The target is a tetratricopeptide repeat protein from Phocaeicola plebeius, or possibly one domain of it. The site is a largely helical surface mixing aromatic, polar and charged side chains, and the binder is a nanobody.

Target sequence: MDKVFACFSDAAKSGVLEAQYELVVCYRCGEGTEQDIRTAMYWYEKAADQGYLQAYQNMGIVYQNGLGDVPIDYDKAFICFKKAAEEESPDAYFCVGNCYLNGLGVDKNVKEAAAWFKKAAEKGEPDSMFHLAWMYQEGIGVEKNDELSEDYLYKAVKAGWEPAIKIMEEKD

Starting nanobody: QVQLVESGGGLVQAEGSLRLSCLVSGDISGIYMGGWYRQAPGKQREFVARISYRGYTYYADSVRGRFTISKDNSKKTLYLQMGSLQPEDTAVYYCRLWGRRIYWGQGTQVTVSS

The predicted pose of the binder on its target:
Amino acid sequence: MDKVFACFSDAAKSGVLEAQYELVVCYRCGEGTEQDIRTAMYWYEKAADQGYLQAYQNMGIVYQNGLGDVPIDYDKAFICFKKAAEEESPDAYFCVGNCYLNGLGVDKNVKEAAAWFKKAAEKGEPDSMFHLAWMYQEGIGVEKNDELSEDYLYKAVKAGWEPAIKIMEEKD
Amino acid sequence: QVQLVESGGGLVQAEGSLRLSCLVSGDISGIYMGGWYRQAPGKQREFVARISYRGYTYYADSVRGRFTISKDNSKKTLYLQMGSLQPEDTAVYYCRLWGRRIYWGQGTQVTVSS
């Protein structure tokens, strides 16, 4: 048994938020203990109770894809993303939009998807801008509008896809 | 100068499978999405599937569950795995990329016989 893991476990049980986050990593990745995704989910929930709302985002991803002995559960994934969205997170807005776009844990509704993507785009989330550009081009969930499509594509480029790509390429 | 070349089309029996490839020449670092469209004789070109830079997919209802779009950035290739093919899937299939410009391939014929 890893002494570092034991310290995180003791501190997490005492309510130390950062320790709860570290314990999630330990259980999710099998560091200092055997991998145990269900226990990682428990500590995500404890961290969320203390206001670490990113935990809901991460829980949603686990439920949407399945990991370890936690099976895919689109209903729980959607609930988690909706809870994460209460903090007005752009990433959570995008995930909720994607659930509506594809009918994951909620009835497919392309109009709702576009509305959630607009909320994410207003906060600078670039995947939502790309999705909106495509949706306006095709008239999916919105009335077809080539001018808005081009506007969103331009915004997505400026929001950081190109600079982020350049930065990674330059470090190579 | 991004150019697209589709391949993998052909004649196939109903319920058969094909994998379409779209080889991209040029710099793909600015490409945000890739997709497939198709055009049957006498019909307008219609959306089939698309995949974003980060791997998020979306499918036309008529192909959902039967087709899978994917990409391999190292090979500069966009794929469409088509399963459970029906005569209604007969069309010229075009790949499309979204970047600084919208790019189209020249198309590859898929014919599904009953």
């Amino acid at each position: 048994m890893d002494k570092v893991f034991a310290c995180f476990s003791d501190a997490a049980k005492s309510g130390v938020l950062e320790a709860q986050y570290e314990l999630v990593v330990c259980y999710r990745c099998g560091e200092g203990t055997e991998q145990d995704i269900r226990t990682a989910m428990y500590w995500y929930e404890k961290a969320a109770d203390q206001g670490y709302l990113q935990a809901y985002q991460n829980m949603g991803i686990v439920y949407q894809n399945g990991l370890g002995d936690v099976p895919i559960d689109y209903d729980k994934a959607f609930i988690c993303f909706k809870k994460a969205a209460e903090e007005e997170s752009p990433d959570a807005y995008f995930c909720v939009g994607n659930c509506y776009l594809n009918g994951l844990g909620v009835d497919k509704n392309v109009k709702e998807a576009a509305a959630w993507f607009k909320k994410a785009a207003e906060k600078g989330e670039p995947d939502s801008m790309f999705h909106l550009a495509w949706m306006y081009q095709e008239g999916i969930g919105v009335e077809k509008n080539d001018e808005l499509s081009e506007d969103y594509l331009y915004k997505a480029v400026k929001a950081g896809w190109e600079p982020a790509i350049k930065i990674m390429e330059e470090k190579d | 100068q991004v150019q697209l070349v589709e391949s993998g089309g052909g004649l196939v029996q109903a319920e058969g499978s094909l994998r379409l490839s779209c080889l991209v020449s040029g710099d793909i670092s600015g490409i945000y999405m890739g997709g497939w469209y198709r055009q049957a004789p006498g019909k307008q070109r219609e959306f089939v599937a698309r995949i974003s830079y980060r791997g998020y997919t979306y499918y036309a209802d008529s192909v959902r569950g039967r087709f899978t779009i994917s990409k391999d950035n190292s090979k500069k290739t966009l794929y469409l795995q088509m399963g459970s093919l029906q005569p209604e899937d007969t069309a010229v299939y075009y790949c499309r990329l979204w970047g600084r410009r919208i790019y189209w391939g020249q198309g590859t014929q898929v014919t599904v016989s009953s």

All structures and outcomes here are computed, and no experiment supports them. Numbering runs sequentially along each chain, without an antibody scheme. Each mutant is compared with the parent, the best design so far, and mutated residues always belong to the binder.

## Mutant 1

What does p.Tyr56Glu do in CDR2? The modelled interface deteriorates. The parent's ring rests against target Phe94 and Asp127, while the mutant has no reliable pose. Glutamate probably gives up that packing and brings one acid near another.

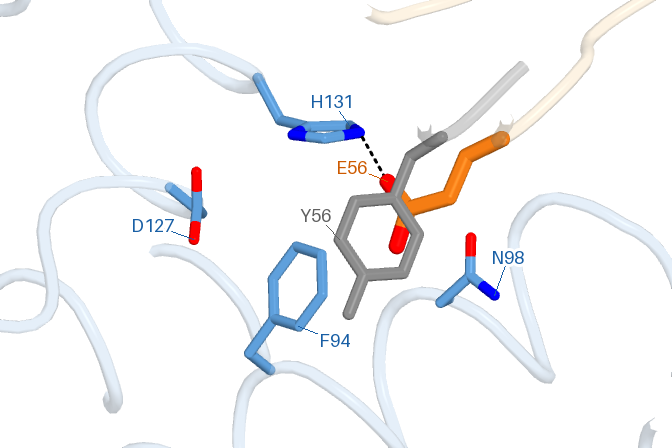
The p.Tyr56Glu mutation near target Phe94 and Asp127, with the old side chain gray, the new one orange and target residues blue. Only one of the repeated predictions is pictured each time, with dashes for its possible hydrogen bonds; only those that persist from model to model count as bonds in the text.

## Mutant 2

How does p.Arg96Gly fare in CDR3? By the model, binding becomes less likely. Arg96 hydrogen-bonds to target Gln137 and forms a salt bridge with Glu138. Glycine can supply neither side-chain interaction, which may be why the placement becomes uncertain.

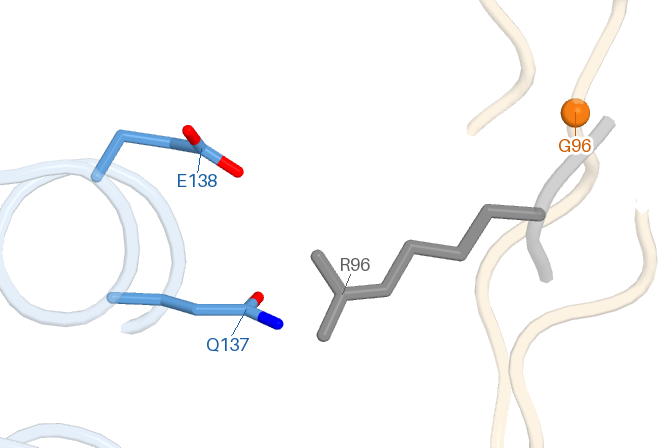
The p.Arg96Gly mutation near target Gln137 and Glu138.

## Mutant 3

What follows from p.Tyr32Met+p.Met33Trp+p.Tyr58Trp, across CDR1 and CDR2? The modelled interaction gets weaker. In the parent, Tyr32 and Met33 share target Phe130, and Tyr58 lies against Leu101, Lys108 and Trp134. No dependable pose emerges. Two tryptophans may be too bulky, but no single mutation can be blamed.

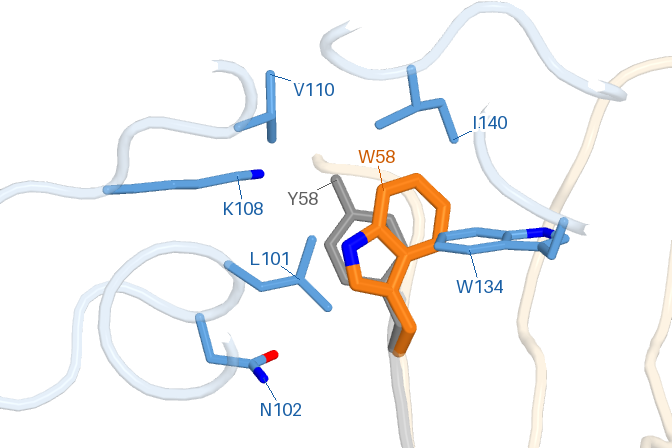
The p.Tyr58Trp mutation, laid onto the parent's pose, near target Leu101, Lys108 and Trp134.

## Mutant 4

Does p.Tyr32Gly+p.Arg54Lys+p.Thr57Pro, in CDR1 and CDR2, make a difference? The modelled interface is about as good as before, so the parent stays. Gly32 gives up the tyrosine's packing, and Pro57 has no lasting contact. The binder shifts, moving position 54's salt bridge from target Asp127 to Asp91, while binder Ser52 and the backbone at 53 and 54 gain hydrogen bonds to Asp127. Gains and losses may cancel.

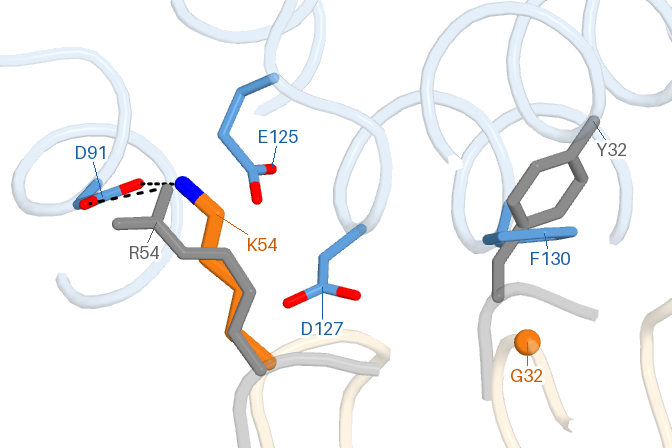
The p.Arg54Lys and p.Tyr32Gly mutations, with the old binder laid onto the new pose, near target Asp91, Asp127 and Phe130.

## Mutant 5

What comes of p.Tyr58Thr+p.Gly99Lys+p.Ile102Thr, in CDR2 and CDR3? The modelled interface improves, and this becomes the parent. Tyr58 hydrogen-bonded to target Lys108; the smaller Thr58 bonds to Asn102 instead and keeps packing on Leu101. Binder Lys99 and Thr102 only graze the target.

The pose also moves: binder Tyr32 leaves target Phe130 and Leu153, while binder Ile31 settles against Pro126, Phe130 and Gly160. The credit cannot be divided among the mutations.

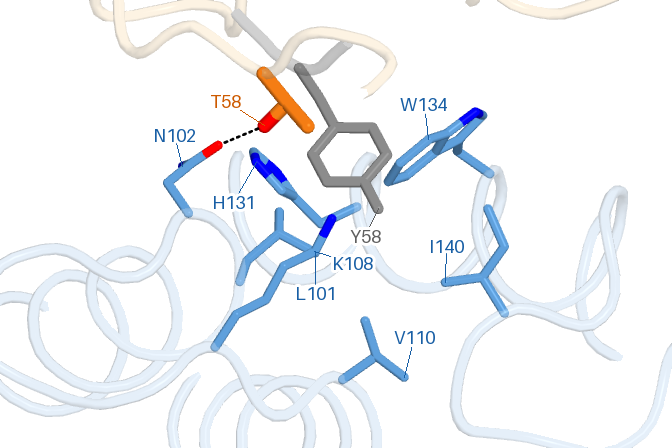
The p.Tyr58Thr mutation near target Leu101, Asn102 and Lys108.

## Mutant 6

How does CDR2 take p.Tyr53Ile? The modelled interaction weakens. Tyr53 hydrogen-bonds through its backbone to target Asp127, whereas Ile53 leans on Trp161 in a shifted pose. Binder Ile31 loses its packing, and new contacts with target Ile167 and Met168 apparently fail to compensate.

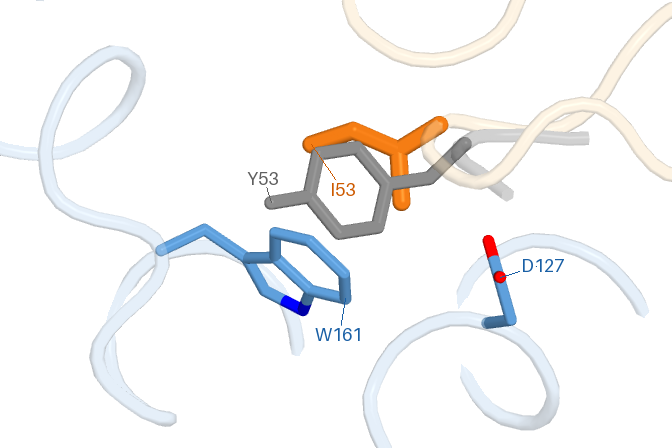
The p.Tyr53Ile mutation near target Asp127 and Trp161.

## Mutant 7

What happens with p.Ser52Arg in CDR2? The mutant is far less likely to bind, by the model. Ser52 sits against target Asp127 and hydrogen-bonds to it. Arginine might seem a natural partner for that acid, but the model cannot place the mutant with confidence, suggesting too little room.

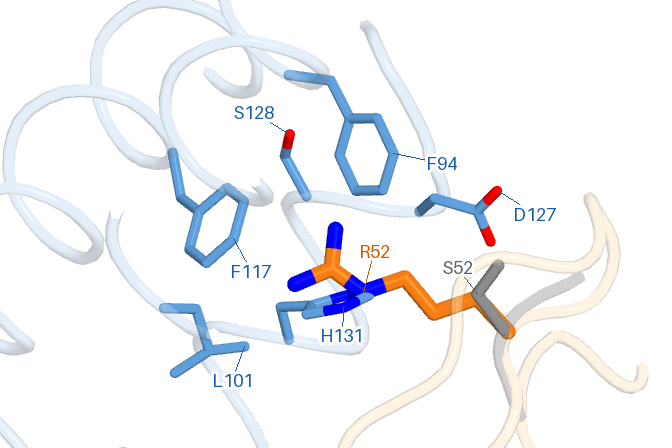
The p.Ser52Arg mutation, laid onto the parent's pose, near target Phe94, Asp127 and His131.

## Mutant 8

Does p.Tyr59Leu, in CDR2, change the picture? The modelled interaction is essentially unchanged, and the parent is kept. Tyr59 only brushes target Asn102 and leucine makes no consistent contact, so little seems to be at stake.

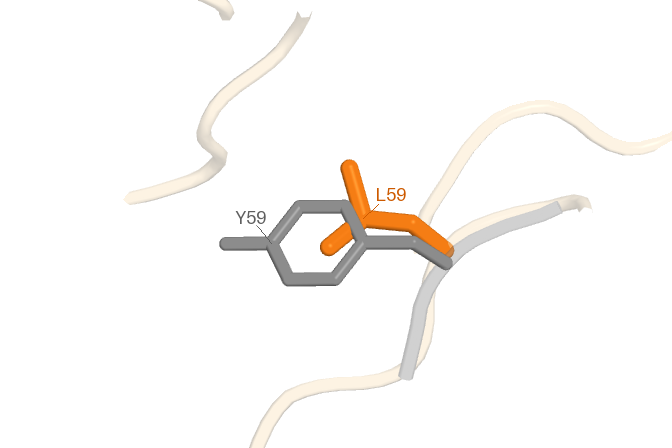
The p.Tyr59Leu mutation, with no target residue close enough to draw.

## Mutant 9

What is the effect of p.Lys99Val in CDR3? The modelled interface deteriorates. Lys99 merely skims target Phe130, Leu153 and Val157, yet valine leaves the pose in doubt. Such light contacts do not explain the result.

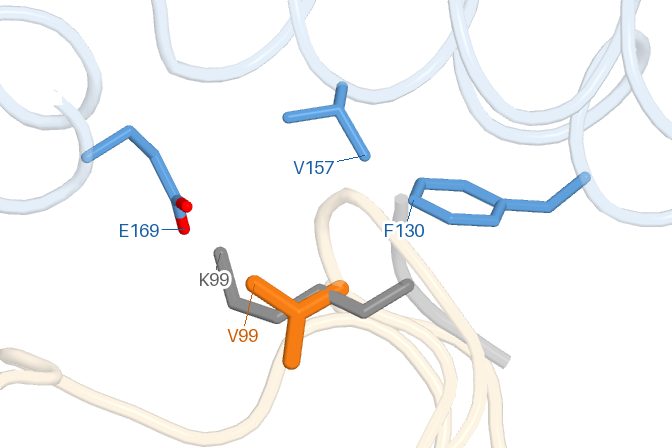
The p.Lys99Val mutation near target Phe130 and Val157.

## Mutant 10

How does p.Ser52Thr play out in CDR2? The modelled interaction gets much weaker. Threonine retains a hydroxyl that could bond to target Asp127, but no convincing pose results. Together with arginine, this suggests a space too tight even for an extra methyl group.

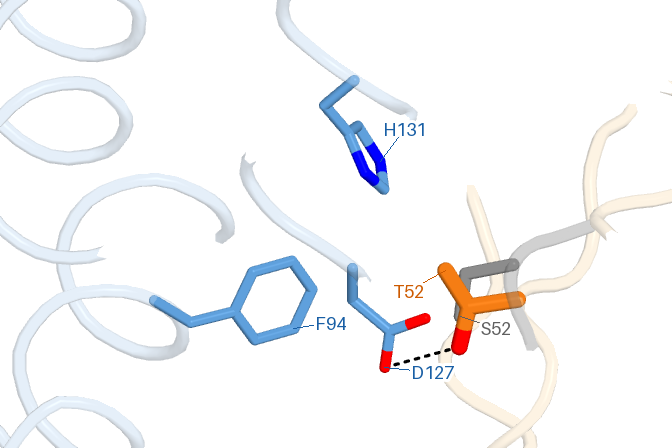
The p.Ser52Thr mutation near target Phe94, Asp127 and His131.

## Mutant 11

Where does p.Tyr56Gly, in CDR2, lead? The modelled interface deteriorates sharply. In this parent the ring lies against target Phe94, Cys95 and Asn98, and without it the placement is unreliable. Both glutamate and glycine do worse, pointing to ring packing as the shared loss.

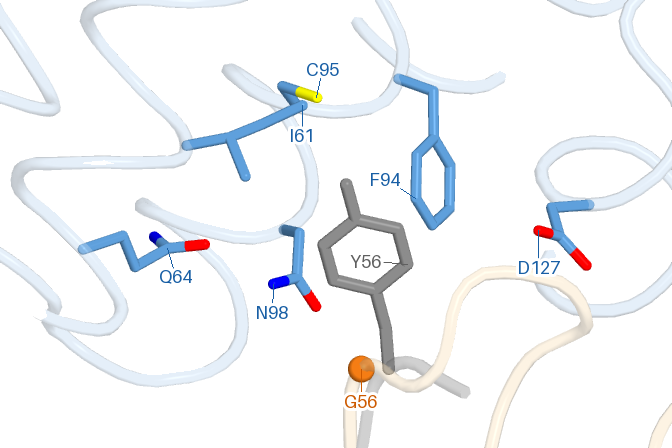
The p.Tyr56Gly mutation near target Phe94, Cys95 and Asn98.

## Mutant 12

What does the model make of p.Ser52Arg+p.Tyr53Arg+p.Lys99Phe, in CDR2 and CDR3? It finds binding much less likely. Ser52 and Tyr53 both hydrogen-bond to target Asp127 in the parent, and the mutant has no settled pose. Since p.Ser52Arg alone causes a large drop, the other two cannot be judged.

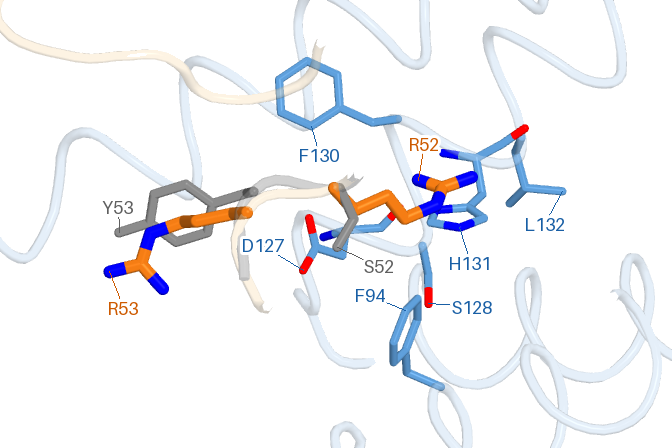
The p.Ser52Arg and p.Tyr53Arg mutations, laid onto the parent's pose, near target Asp127, Phe130 and His131.

## Mutant 13

What does p.Arg100Asp bring to CDR3? The modelled interaction gets stronger, making this the new parent. Arg100 rested on target Tyr154, while Asp100 only skirts Leu153 and Val157. No new bond accounts for the gain; a shorter side chain or the reversed charge may suit this edge.

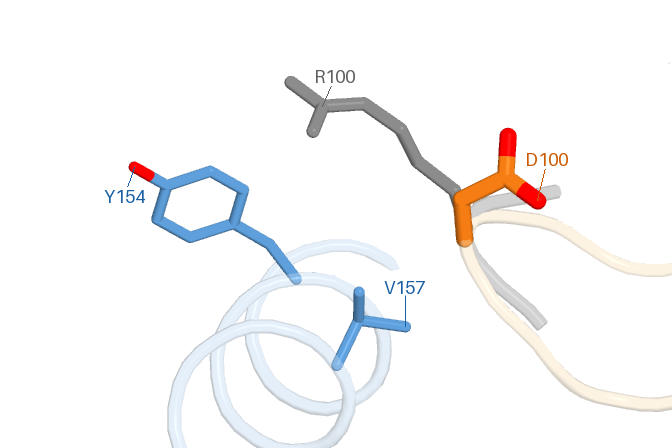
The p.Arg100Asp mutation near target Tyr154 and Val157.

## Mutant 14

How does p.Tyr53Ile fare in this parent's CDR2? The modelled interface deteriorates markedly. Ile53 keeps the backbone hydrogen bond to target Asp127 and packs against Asp127 and Phe130, while binder Ile31 trades target Pro126 for Trp161. Both isoleucine mutants disturb Ile31, a possible common cause, though the contacts hardly explain so large a drop.

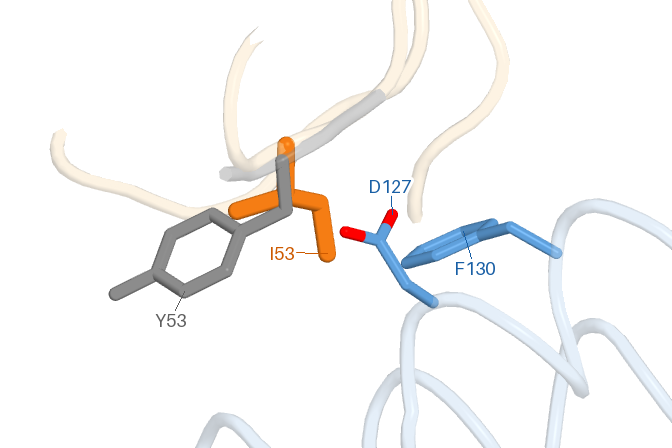
The p.Tyr53Ile mutation near target Asp127 and Phe130.

## Mutant 15

What results from p.Arg54Phe in CDR2? By the model, the mutant is far less likely to bind. Arg54 now forms salt bridges with target Asp91, Glu125 and Asp127; phenylalanine can make none, and no trustworthy pose is found. Positive charge seems to matter, consistent with lysine being tolerated in mutant 4, albeit alongside other mutations.

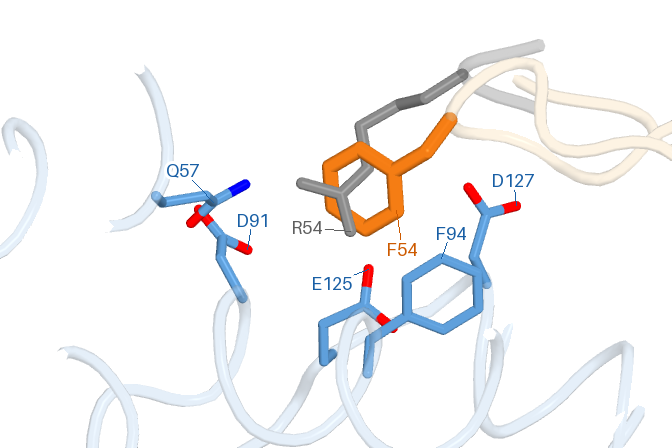
The p.Arg54Phe mutation, laid onto the parent's pose, near target Asp91, Glu125 and Asp127.

## Mutant 16

What about p.Gly30Phe+p.Met33Arg+p.Tyr53Trp, spanning CDR1 and CDR2? The modelled interaction weakens greatly. In the parent, Gly30 grazes target Trp161, Met33 packs against Phe130, and Tyr53's backbone bonds to Asp127. The mutant's placement is uncertain. Added bulk or a charge beside Phe130 could be responsible, but these effects are not separated.

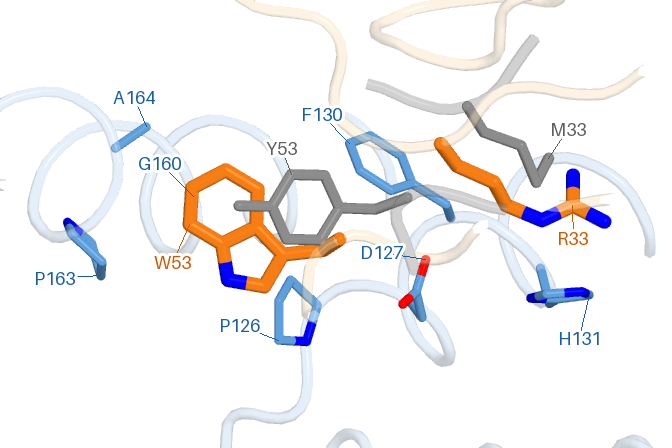
The p.Met33Arg and p.Tyr53Trp mutations near target Pro126, Asp127 and Phe130.

## Mutant 17

How does CDR3 respond to p.Lys99Ile? The modelled interface deteriorates steeply. In this parent Lys99 lies against target Trp161, whereas isoleucine only brushes Phe130, Leu153 and Val157. Binder Tyr53 gains packing on target Pro126 and Phe130, and binder Ile31 loses Pro126. Valine and isoleucine both branch next to the backbone, which may suit this loop poorly.

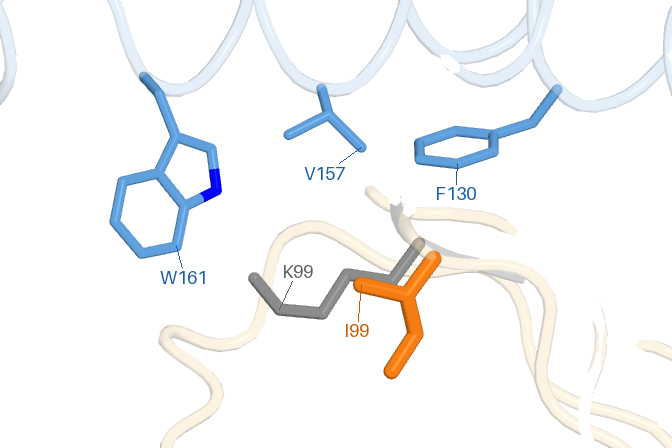
The p.Lys99Ile mutation near target Phe130, Val157 and Trp161.

## Mutant 18

What does p.Arg50Ile do in CDR2? The modelled interaction gets much stronger, and the mutation is kept. Arg50 hydrogen-bonded to target His131 and packed against it and Trp134; isoleucine retains only the Trp134 packing. Burying a charge without an acidic partner is costly, so a compact hydrophobic side chain plausibly gains more than the lost bond was worth.

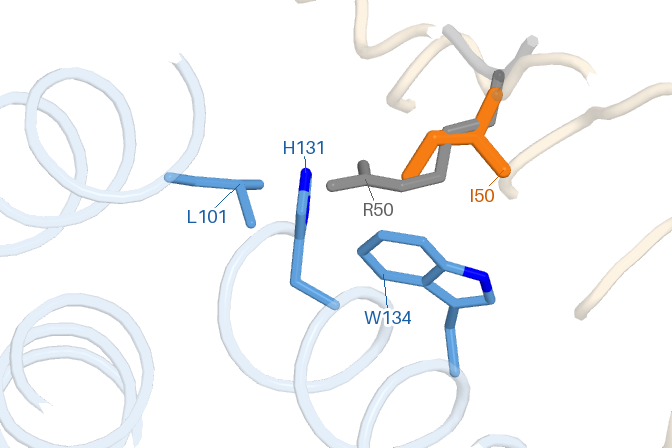
The p.Arg50Ile mutation near target Leu101, His131 and Trp134.

## What the target wants

The best design is mutant 18, carrying p.Arg50Ile+p.Tyr58Thr+p.Gly99Lys+p.Arg100Asp+p.Ile102Thr. Its interface is confidently predicted and, by the model, far better than the starting one.

Final nanobody: QVQLVESGGGLVQAEGSLRLSCLVSGDISGIYMGGWYRQAPGKQREFVAIISYRGYTTYADSVRGRFTISKDNSKKTLYLQMGSLQPEDTAVYYCRLWKDRTYWGQGTQVTVSS

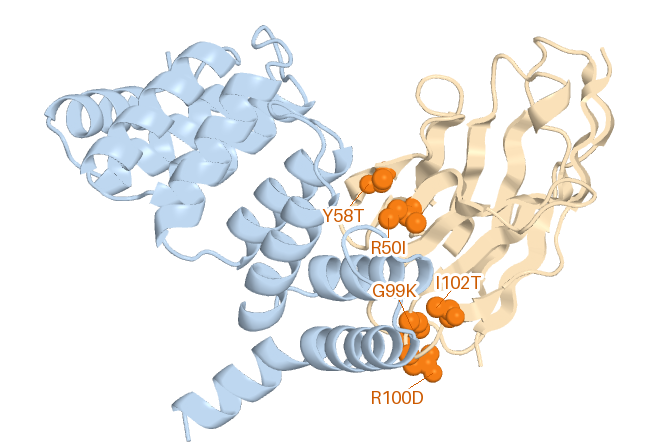
The final complex, with the target pale blue, the binder pale orange and side chains that differ from the start as orange spheres.

The predictions favor matching two acidic regions of the target. At Asp91, Glu125 and Asp127, the binder offers a positive side chain at 54, a small serine at 52 and backbone hydrogen bonds from 53 and 54. At Gln137 and Glu138, it offers Arg96, supported by hydrogen bonds from Tyr37 and Trp98.

Between them, the model favors hydrophobic cover for target Phe130 and Trp134, supplied by binder Ile31, Met33, Phe47, Ile50 and Trp98, with Tyr56 against target Phe94. Binder Thr58 fits beside target Leu101 and Asn102, though its own contribution is unresolved. Aspartate is preferred to arginine at binder position 100.

The predictions argue against enlarging Ser52, removing the ring at 56 or the charge at 54 or 96, and placing isoleucine at 53 or either valine or isoleucine at 99. Beside target Trp134, they clearly prefer isoleucine at binder position 50 to arginine, even at the cost of a hydrogen bond.